# Antibody Fv variants against 6-carboxy-5,6,7,8-tetrahydropterin synthase from Bdellovibrionales

Target sequence: MTKISLSRRSYFSAAHRYYNKQWTEEINKKVFGLCYSEKGHGHNYILDTFVSGPVNKDTGMIINLIDLDALLKNFVNILDHKHLNFDLPYFKTIIPTTENIAGFCFKEIKTLLKDNALSIQLEQIRLYENQDLWVDIINE

Starting Fv, numbered sequentially along each chain: VH: QVQLQQSGAELVKPGASVKLSCKASGYTFTDYDMNWVRQRPEQGLEWIGWIVPSNGATQYNEKFKGKATLTTDTSSSTAYMQLSRLTSEDSAVYFCARSDGTGTIVYWGQGTLVTVSA VL: DIVMTQSPATLSVTPGDRVSLSCRASQSISPLLHWYQQKSHESPRLLIKYAVFRYSGIPSRFSGSGSGSDFTLSINSVEPEDVGVYYCQNETPSPSTFGAGTKLELK

This is the structural model for those sequences.
Amino acid sequence: MTKISLSRRSYFSAAHRYYNKQWTEEINKKVFGLCYSEKGHGHNYILDTFVSGPVNKDTGMIINLIDLDALLKNFVNILDHKHLNFDLPYFKTIIPTTENIAGFCFKEIKTLLKDNALSIQLEQIRLYENQDLWVDIINE
Amino acid sequence: QVQLQQSGAELVKPGASVKLSCKASGYTFTDYDMNWVRQRPEQGLEWIGWIVPSNGATQYNEKFKGKATLTTDTSSSTAYMQLSRLTSEDSAVYFCARSDGTGTIVYWGQGTLVTVSA
Amino acid sequence: DIVMTQSPATLSVTPGDRVSLSCRASQSISPLLHWYQQKSHESPRLLIKYAVFRYSGIPSRFSGSGSGSDFTLSINSVEPEDVGVYYCQNETPSPSTFGAGTKLELK
Repeated sequence: MTKISLSRRSYFSAAHRYYNKQWTEEINKKVFGLCYSEKGHGHNYILDTFVSGPVNKDTGMIINLIDLDALLKNFVNILDHKHLNFDLPYFKTIIPTTENIAGFCFKEIKTLLKDNALSIQLEQIRLYENQDLWVDIINE
Repeated sequence: QVQLQQSGAELVKPGASVKLSCKASGYTFTDYDMNWVRQRPEQGLEWIGWIVPSNGATQYNEKFKGKATLTTDTSSSTAYMQLSRLTSEDSAVYFCARSDGTGTIVYWGQGTLVTVSA
Repeated sequence: DIVMTQSPATLSVTPGDRVSLSCRASQSISPLLHWYQQKSHESPRLLIKYAVFRYSGIPSRFSGSGSGSDFTLSINSVEPEDVGVYYCQNETPSPSTFGAGTKLELK
């Protein structure tokens, strides 16, 4: 069976710090190293979003790309130019590692697609911290 | 379906304490933060704080520190708020409200009226 | 604390009117702003999350816009069932705050 997947790339910049409140300063520095720095650090993230759904017979499209782009642009604004530890309630108790940022993206995009698109499914997201490091979340 | 069932109305005297309950059903209690919100007569909504049931972490609005104490009982899927040293200014409807897992409040209990009267 | 200022305090309307409700934050919070509706004797109901995303089941006549510190909830054709109080909420984590509300009532 062939499944058609449409992908769209988005971008955002964010700062973060890796810190476990339940650990001593010594343990935090040992585990997280430079990522523990109190000043934090930032990355230019690349987010690829993969969606599937039936191809509309009248348009030949799974979704209008203008609509998908608008949704994704509004979504990345949640994260863009933010210090994730301080600016977002989700990351008050969840360490904003690339894995956990990807988890946020997947959870929220899935919800937003469901709320705003009746026949489209989120198949996968890929979040790049840089060109050589990414996390995939696949909807199984 | 998510349901938040709050305890019944309370009539109490100044200086007393009261403990309000919010029983959750229709979801995994430990997966979502529980918020508490106050609504005084003729006034808007005031966020009191939230609690993370899985580990007991809390955050309070500074205005309510020392006034409100948030706890949970995961075995009964119930969130609690204790209000201490009540005054007439504490007379209000108190809501529990669950987030959607990313911090947005979505589901609200029916509210509990607390009346503080001499 | 971030102060949320809503205007007008009360808005009297006729069914079919297009209306806009304003919410202004004392500093930039974009897009961490939500809109709620509270009908008489009911709990609040989420309408719009993150300034622009209509929540599931909310009629399409409701829409949100704005960025930075200025936000608008629009109802493009008011229905009698829309009577109630509308609150905006700043959901940044220090601390979350609500506006005083805009009361929508029928003429």

All structures and changes in binding described here were computed, and none was measured.

## Variant 1

Heavy-chain G101E with light-chain S94Y was superior to the starting design by the score and became the template. In CDR-H3, Glu101 only grazed target Tyr90 and Lys107, as glycine had. In CDR-L3, Tyr94 brushed target Pro89 and Lys92, where serine had made no lasting contact.

The clearer changes lay elsewhere. Heavy-chain Trp50 shifted from target Thr93 to Lys92, heavy-chain Asp33 formed a salt bridge with that lysine, and light-chain Leu32 met target Leu88, while some packing on target Lys107 and Asp87 was lost. The benefit may have come from this resettling.

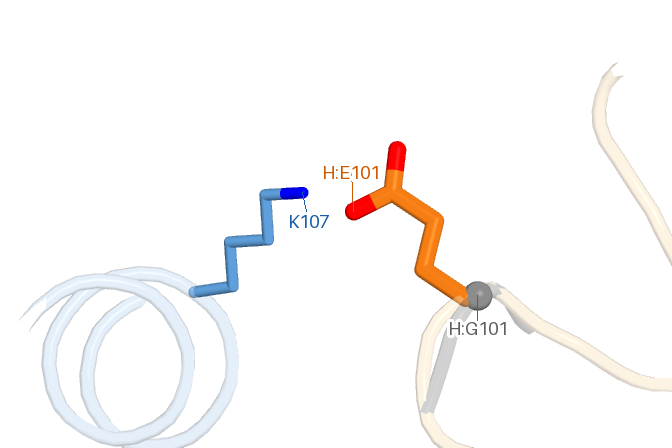
Heavy-chain G101E near target Lys107, with the old side chain in gray, the new one in orange and the target in blue. Here and below, any dashes link polar atoms that lie close in one sampled model; only those that persist from model to model count as bonds in the text.

## Variant 2

Light-chain F53M/Y55H was far inferior to the template by the score, and no reliable pose was predicted. Phe53 in CDR-L2 had rested on a largely hydrophobic helical patch of target Leu71, Asn74, Phe75 and Leu112, whereas Tyr55 had only skimmed target Asp115. Flexible methionine may have covered the patch less well than a flat ring, although the mutations were not separated.

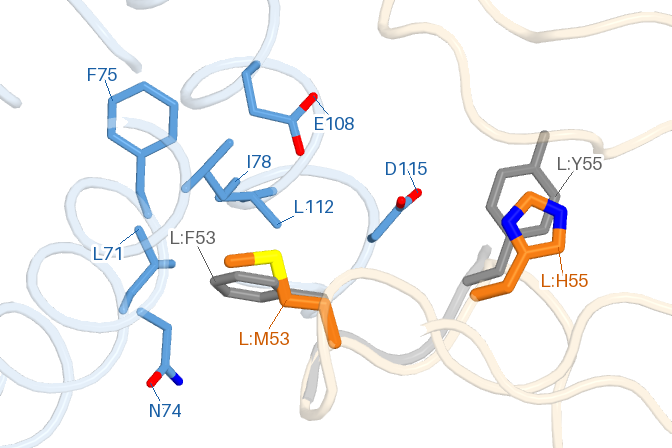
Light-chain F53M/Y55H with target Leu71, Phe75, Leu112 and Asp115.

## Variant 3

Heavy-chain W50Q with light-chain P31D/Y50G/S56Y was far inferior by the score. No dependable pose remained. In the template, heavy-chain Trp50 had lain against target Lys92, light-chain Pro31 against target Asn77 and Ile78, and light-chain Tyr50 against target Ile78 and Glu108. Light-chain Ser56 had just reached target Asp115. Removing so much nonpolar surface at once was a plausible cause.

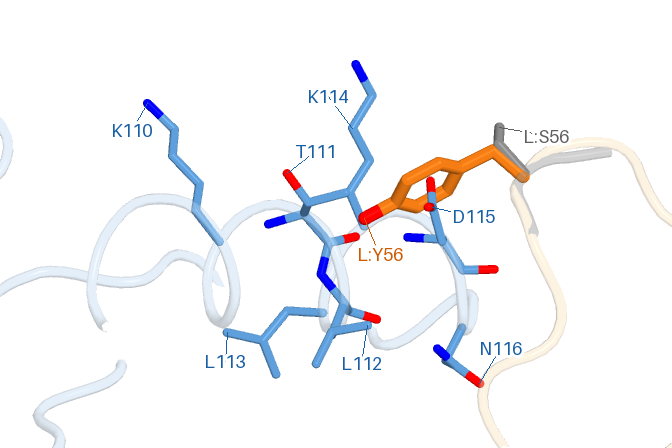
Light-chain S56Y laid onto the template's pose, beside target residues Lys110 to Asn116.

## Variant 4

By the score, light-chain S30G/P31M in CDR-L1 was far inferior. Ser30 had packed against target Lys82, which glycine hardly reached. Met31 kept proline's contact with target Asn77 but lost Ile78.

Heavy-chain Trp50 regained target Thr93, but the heavy-chain Asp33 salt bridge disappeared. So did the packing of light-chain Leu32 on target Leu88 and the hydrogen bond from light-chain Thr92 to the target Asp87 backbone. Adding glycine while removing proline may have loosened the loop.

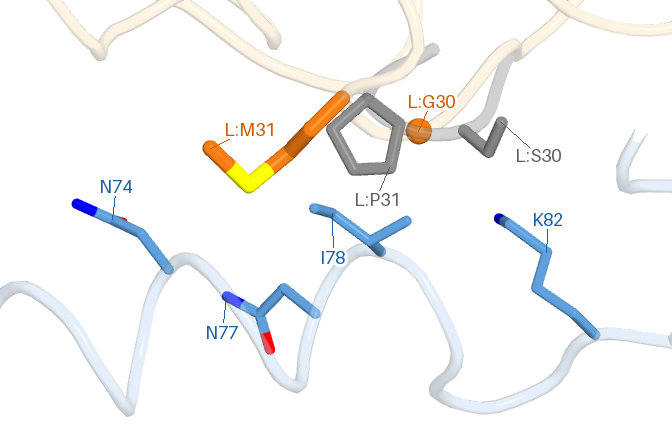
Light-chain S30G/P31M with target Asn77, Ile78 and Lys82.

## Variant 5

Light-chain F53A/S56T proved far inferior by the score and could not be placed reliably on the target. Alanine offered only a methyl group where Phe53 had spanned target Leu71, Phe75 and Leu112. Threonine was a modest change at the fringe near target Asp115, so the missing ring was the likelier cause.

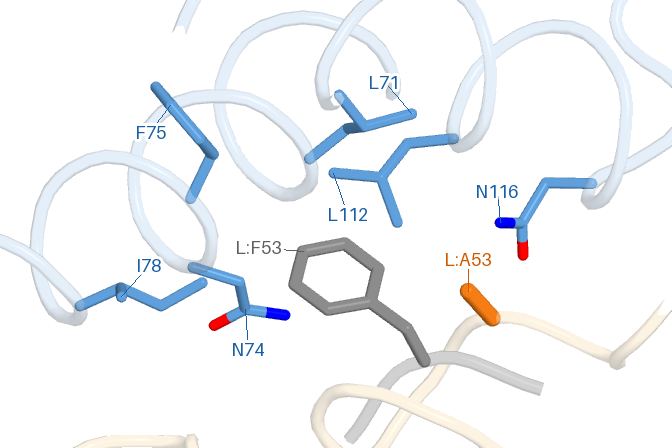
Light-chain F53A with target Leu71, Asn74, Phe75 and Leu112.

## Variant 6

Light-chain P31Y/L32D/F53N/T92L was far inferior by the score, with no credible pose. The mutations replaced Pro31 on target Asn77 and Ile78, Leu32 on target Leu88, and Phe53 on the hydrophobic patch. Leucine also lacked the hydroxyl with which Thr92 could bond to the target Asp87 backbone. Aspartate and asparagine were probably poor partners for nonpolar surfaces, but no single mutation could be blamed.

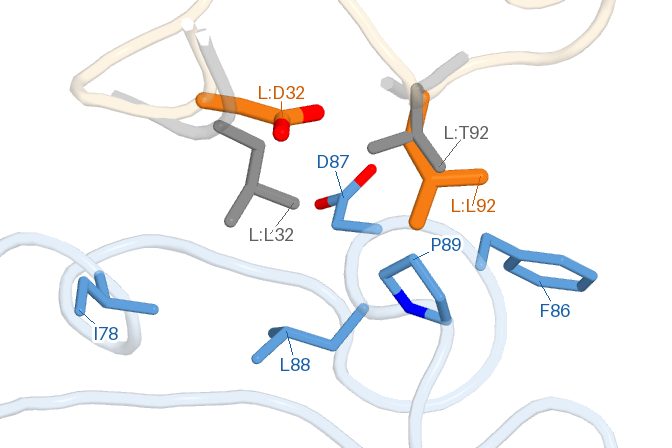
Light-chain L32D/T92L laid onto the template's pose, with target Asp87, Leu88 and Pro89.

## Variant 7

For heavy-chain E101R with light-chain Y50L, the result was far inferior by the score. The pose became uncertain. Heavy-chain Glu101 had sat near target Tyr90 and Lys107, where arginine might have met charge repulsion. Leucine replaced the light-chain Tyr50 ring on target Ile78 and Glu108 with a branched side chain that had no polar group to offer the acid. Either change could have mattered.

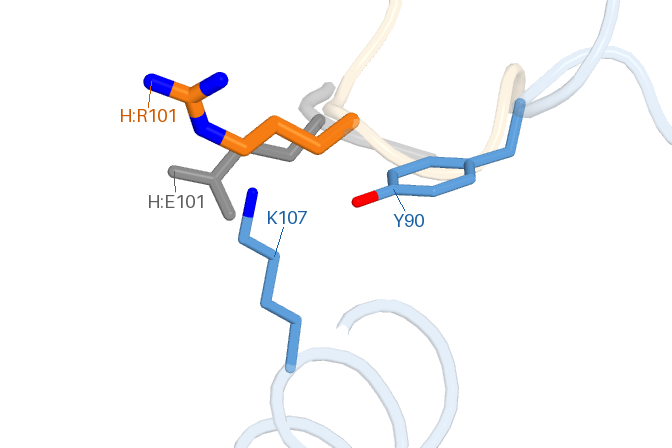
Heavy-chain E101R laid onto the template's pose, near target Tyr90 and Lys107.

## Variant 8

Heavy-chain W50E/V52A with light-chain Y50F/Y55Q was far inferior by the score and gave no trustworthy pose. In CDR-H2, glutamate removed the broad Trp50 surface from target Lys92, and alanine shortened a marginal contact with target Lys92 and Thr93. Light-chain Phe50 retained a ring but lacked the hydroxyl near target Glu108, while light-chain Tyr55 had been peripheral. An acid introduced near a lysine was evidently not enough to offset the other changes.

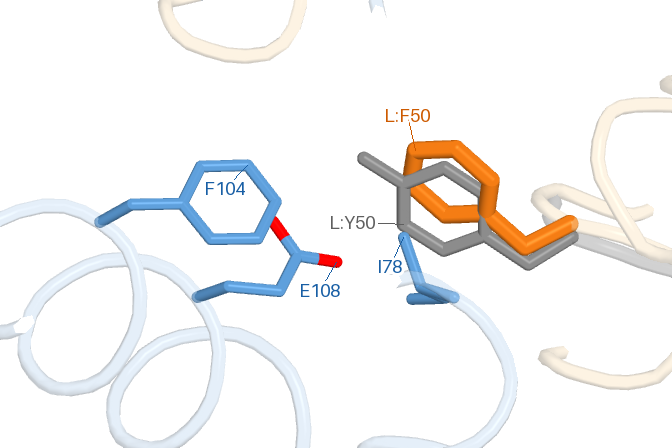
Light-chain Y50F with target Ile78, Phe104 and Glu108.

## Variant 9

The score placed light-chain Y50L/S56K as far inferior, and no reliable pose emerged. Lysine might have paired with target Asp115, which Ser56 had grazed, but no benefit was apparent. Y50L had now accompanied a large drop with different partners, suggesting that leucine poorly suited the mixed nonpolar and acidic surface of target Ile78 and Glu108.

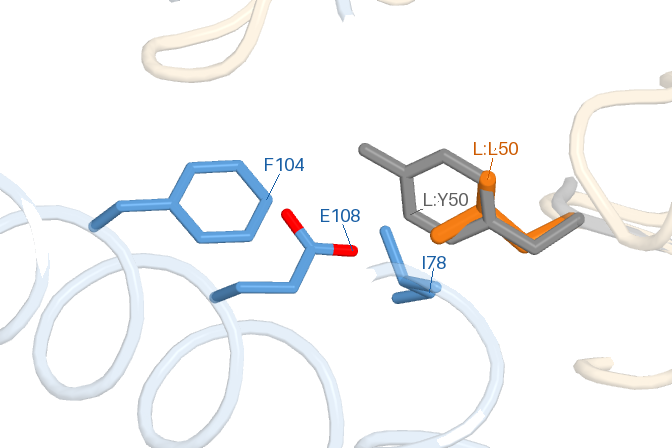
Light-chain Y50L with target Ile78, Phe104 and Glu108.

## Variant 10

Light-chain K49W/S56E was far inferior by the score, leaving the pose unresolved and the template unchanged. Framework residue Lys49 had formed a salt bridge with target Glu108, which bulky, neutral tryptophan could not reproduce. Glu56 also brought a negative charge toward target Asp115. Both mutations probably worsened the match to this acidic helix face.

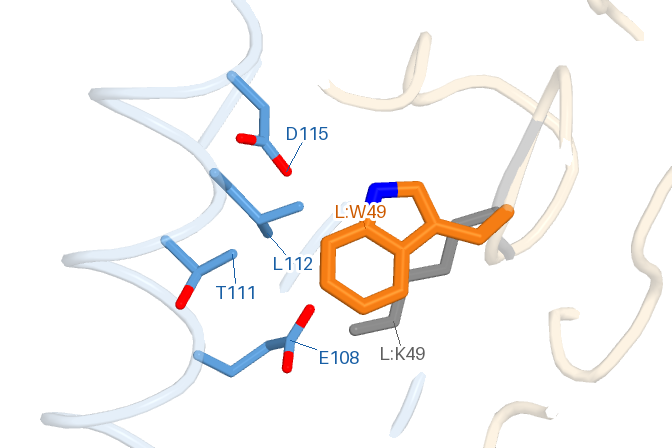
Light-chain K49W laid onto the template's pose, with target Glu108, Thr111, Leu112 and Asp115.

## Variant 11

Heavy-chain G103N with light-chain Y94K was superior by the score and was carried forward as the template. Heavy-chain Gly103 had hardly reached target Pro89, whereas asparagine packed against it and hydrogen-bonded to the target Tyr90 backbone. Light-chain Lys94 exchanged tyrosine's faint contacts for packing and a salt bridge with target Asp87.

Heavy-chain Trp50 gained target Pro89, heavy-chain Glu101 settled against target Lys107, and light-chain Tyr50 hydrogen-bonded to target Glu108. The new polar pairings apparently outweighed the loss of the heavy-chain Asp33 salt bridge, the light-chain Leu32 contact and the light-chain Thr92 hydrogen bond.

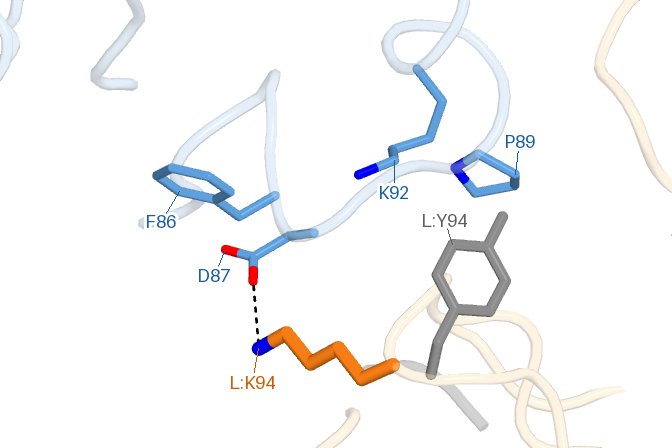
Light-chain Y94K with target Phe86, Asp87, Pro89 and Lys92.

## Variant 12

Light-chain E91R/P93A was about level with the template by the score and was not adopted. Arg91 touched target Pro89 more lightly than glutamate had. Pro93 had covered target Phe86 through Pro89 as well as Lys92. Alanine kept only Asp87 and Leu88 but formed a backbone-to-backbone hydrogen bond with Asp87; unlike proline, it has an amide hydrogen to donate.

That bond may have balanced the reduced packing and the loss of both the light-chain Lys94 salt bridge and the heavy-chain Trp50 contact with target Lys92.

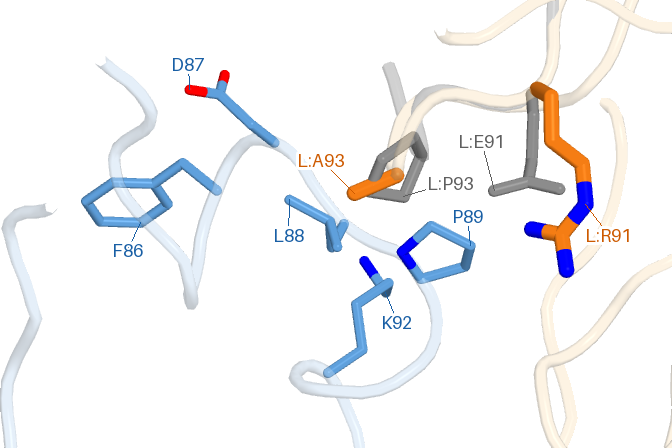
Light-chain E91R/P93A with target Phe86 to Pro89 and Lys92.

## Variant 13

Heavy-chain S99D/D100S with light-chain E91R/P93A was superior by the score, and all four mutations entered the template. Heavy-chain Asp100 had sat close to the like charge of target Glu108, while neither Ser100 nor either residue at position 99 made a persistent contact. Light-chain Arg91 again skimmed target Pro89, and light-chain Ala93 packed on target Phe86 and Asp87, with the same backbone bond. Light-chain Lys49 gained a salt bridge to target Asp115 as light-chain Lys94 lost its own.

Because the light-chain pair had been neutral in variant 12, the heavy-chain pair made the difference in this background, probably by moving negative charge away from target Glu108.

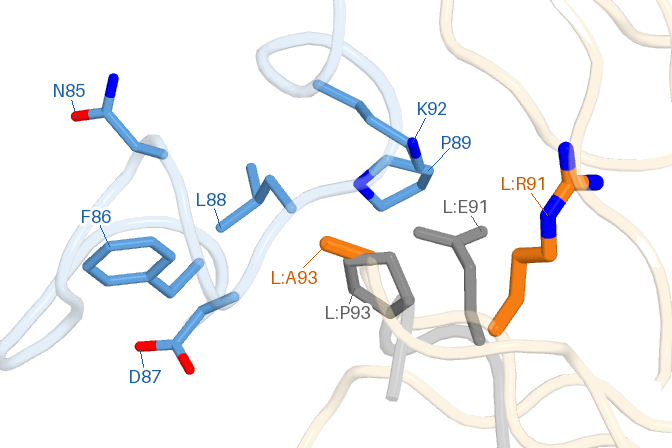
Light-chain E91R/P93A with target Asn85 to Pro89 and Lys92.

## Variant 14

Light-chain Y50N/S56F was comparable by the score, so the template stayed. Asn50 kept contact with target Ile78 but gave up tyrosine's packing and hydrogen bond with target Glu108. Phe56 lay against target Asp115, as serine had. A ring at position 50 was therefore dispensable in this combination. The contacts did not explain why asparagine was tolerated when leucine variants had fared badly, although the template had changed in between.

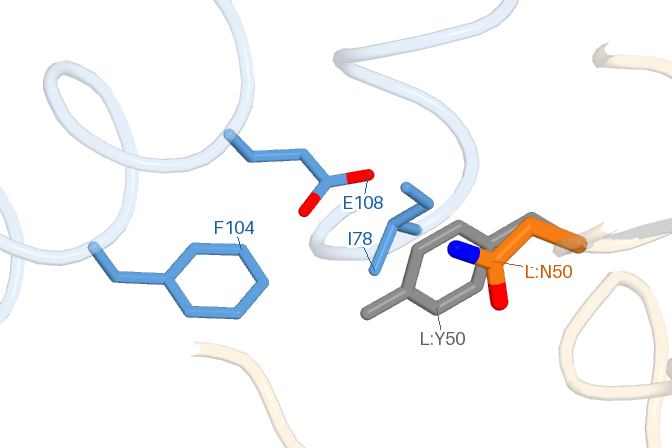
Light-chain Y50N with target Ile78, Phe104 and Glu108.

## Variant 15

Light-chain R54S/Y55F was neither superior nor inferior by the score and was set aside. Both CDR-L2 positions only brushed target Asp115 before and after. Arg54 had formed no salt bridge and Tyr55 no hydrogen bond with the target, which may explain why the charge and the hydroxyl were expendable.

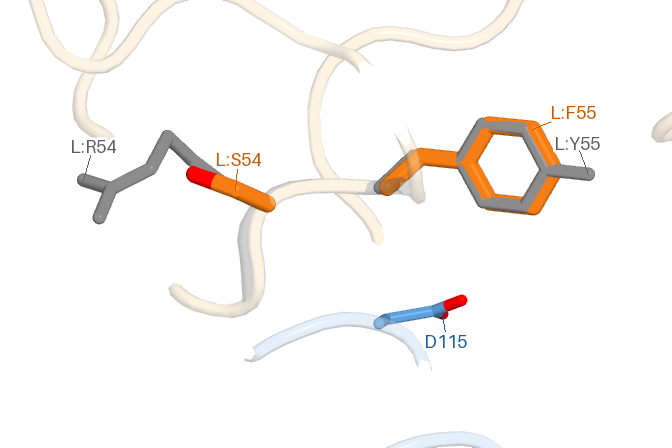
Light-chain R54S/Y55F near target Asp115.

## Variant 16

Heavy-chain W50Y/V52T roughly matched the template by the score and was not retained. The smaller Tyr50 ring only grazed target Lys92, where tryptophan had packed, and Thr52 lost valine's slight contact with target Thr93. Close packing on this target loop appeared to contribute little in this template.

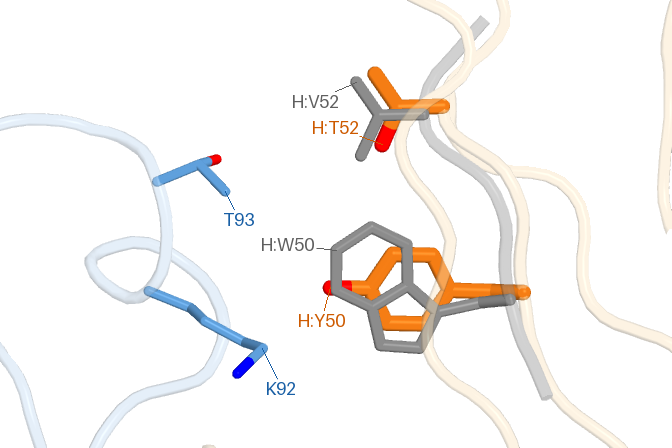
Heavy-chain W50Y/V52T with target Lys92 and Thr93.

## Variant 17

With light-chain F53Y/S56A, the design was essentially unchanged by the score, and the template was kept. Tyr53 preserved packing on target Leu71, Asn74 and Leu112. It no longer packed on target Phe75 but hydrogen-bonded to the backbone at Leu71 and Phe75. Ala56 still met target Asp115, while heavy-chain Trp50 lost target Lys92. The patch seemed to accept a ring whose hydroxyl could find backbone partners.

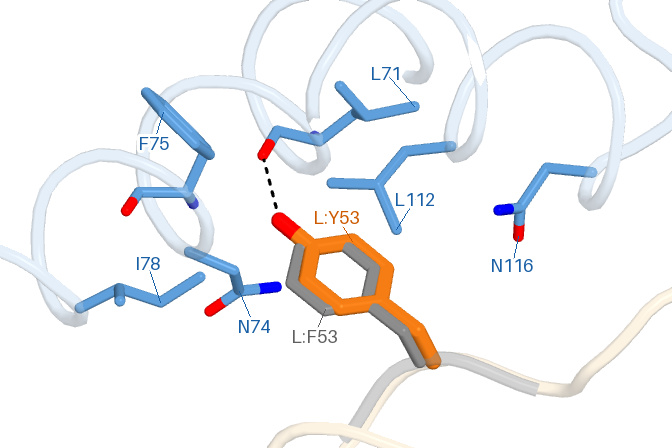
Light-chain F53Y with target Leu71, Asn74, Phe75 and Leu112.

## Final design and the target's preferences

The best design was variant 13, carrying heavy-chain S99D/D100S/G101E/G103N and light-chain E91R/P93A/S94K relative to the start. It was far superior to the starting design by the score, and its interface was predicted with confidence.

Final sequence: VH: QVQLQQSGAELVKPGASVKLSCKASGYTFTDYDMNWVRQRPEQGLEWIGWIVPSNGATQYNEKFKGKATLTTDTSSSTAYMQLSRLTSEDSAVYFCARDSETNTIVYWGQGTLVTVSA VL: DIVMTQSPATLSVTPGDRVSLSCRASQSISPLLHWYQQKSHESPRLLIKYAVFRYSGIPSRFSGSGSGSDFTLSINSVEPEDVGVYYCQNRTAKPSTFGAGTKLELK

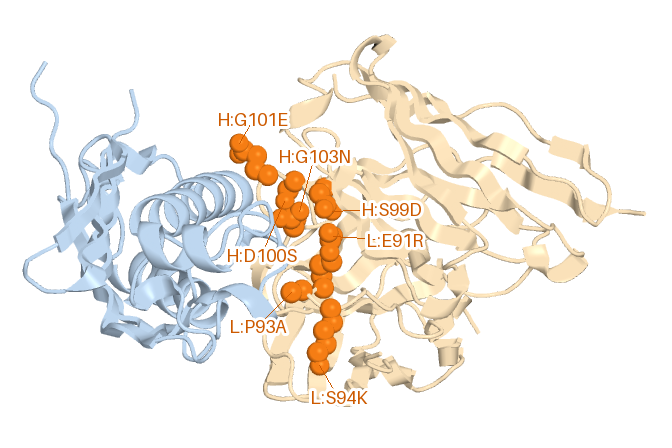
The final complex, with the target in pale blue, the Fv in pale orange and side chains that differ from the start as orange spheres.

The predictions favored phenylalanine or tyrosine at light-chain 53, against target Leu71, Asn74 and Leu112, and the original light-chain Ser30 and Pro31 beside target Lys82, Asn77 and Ile78. Around target Glu108 and Asp115, they favored a positive charge at light-chain 49 and hydrogen bonds from heavy-chain Thr102 and light-chain Tyr50, although asparagine could stand in for that tyrosine. Heavy-chain Thr102 also packed on target Tyr90 and Phe104, with heavy-chain Glu101 against target Lys107.

The target backbone offered further anchors: Tyr90 for the amide side chain of heavy-chain Asn103, and Asp87 for the backbone of light-chain Ala93. Light-chain 54 to 56 and heavy-chain 50 and 52 tolerated some substitution in the final template.

Since mutations were always combined, the warnings are inferences. The predictions argued against acids close to target Glu108 or Asp115, nonaromatic residues at light-chain 53, leucine at light-chain 50, replacing light-chain Lys49, and loosening CDR-L1 at Ser30 and Pro31.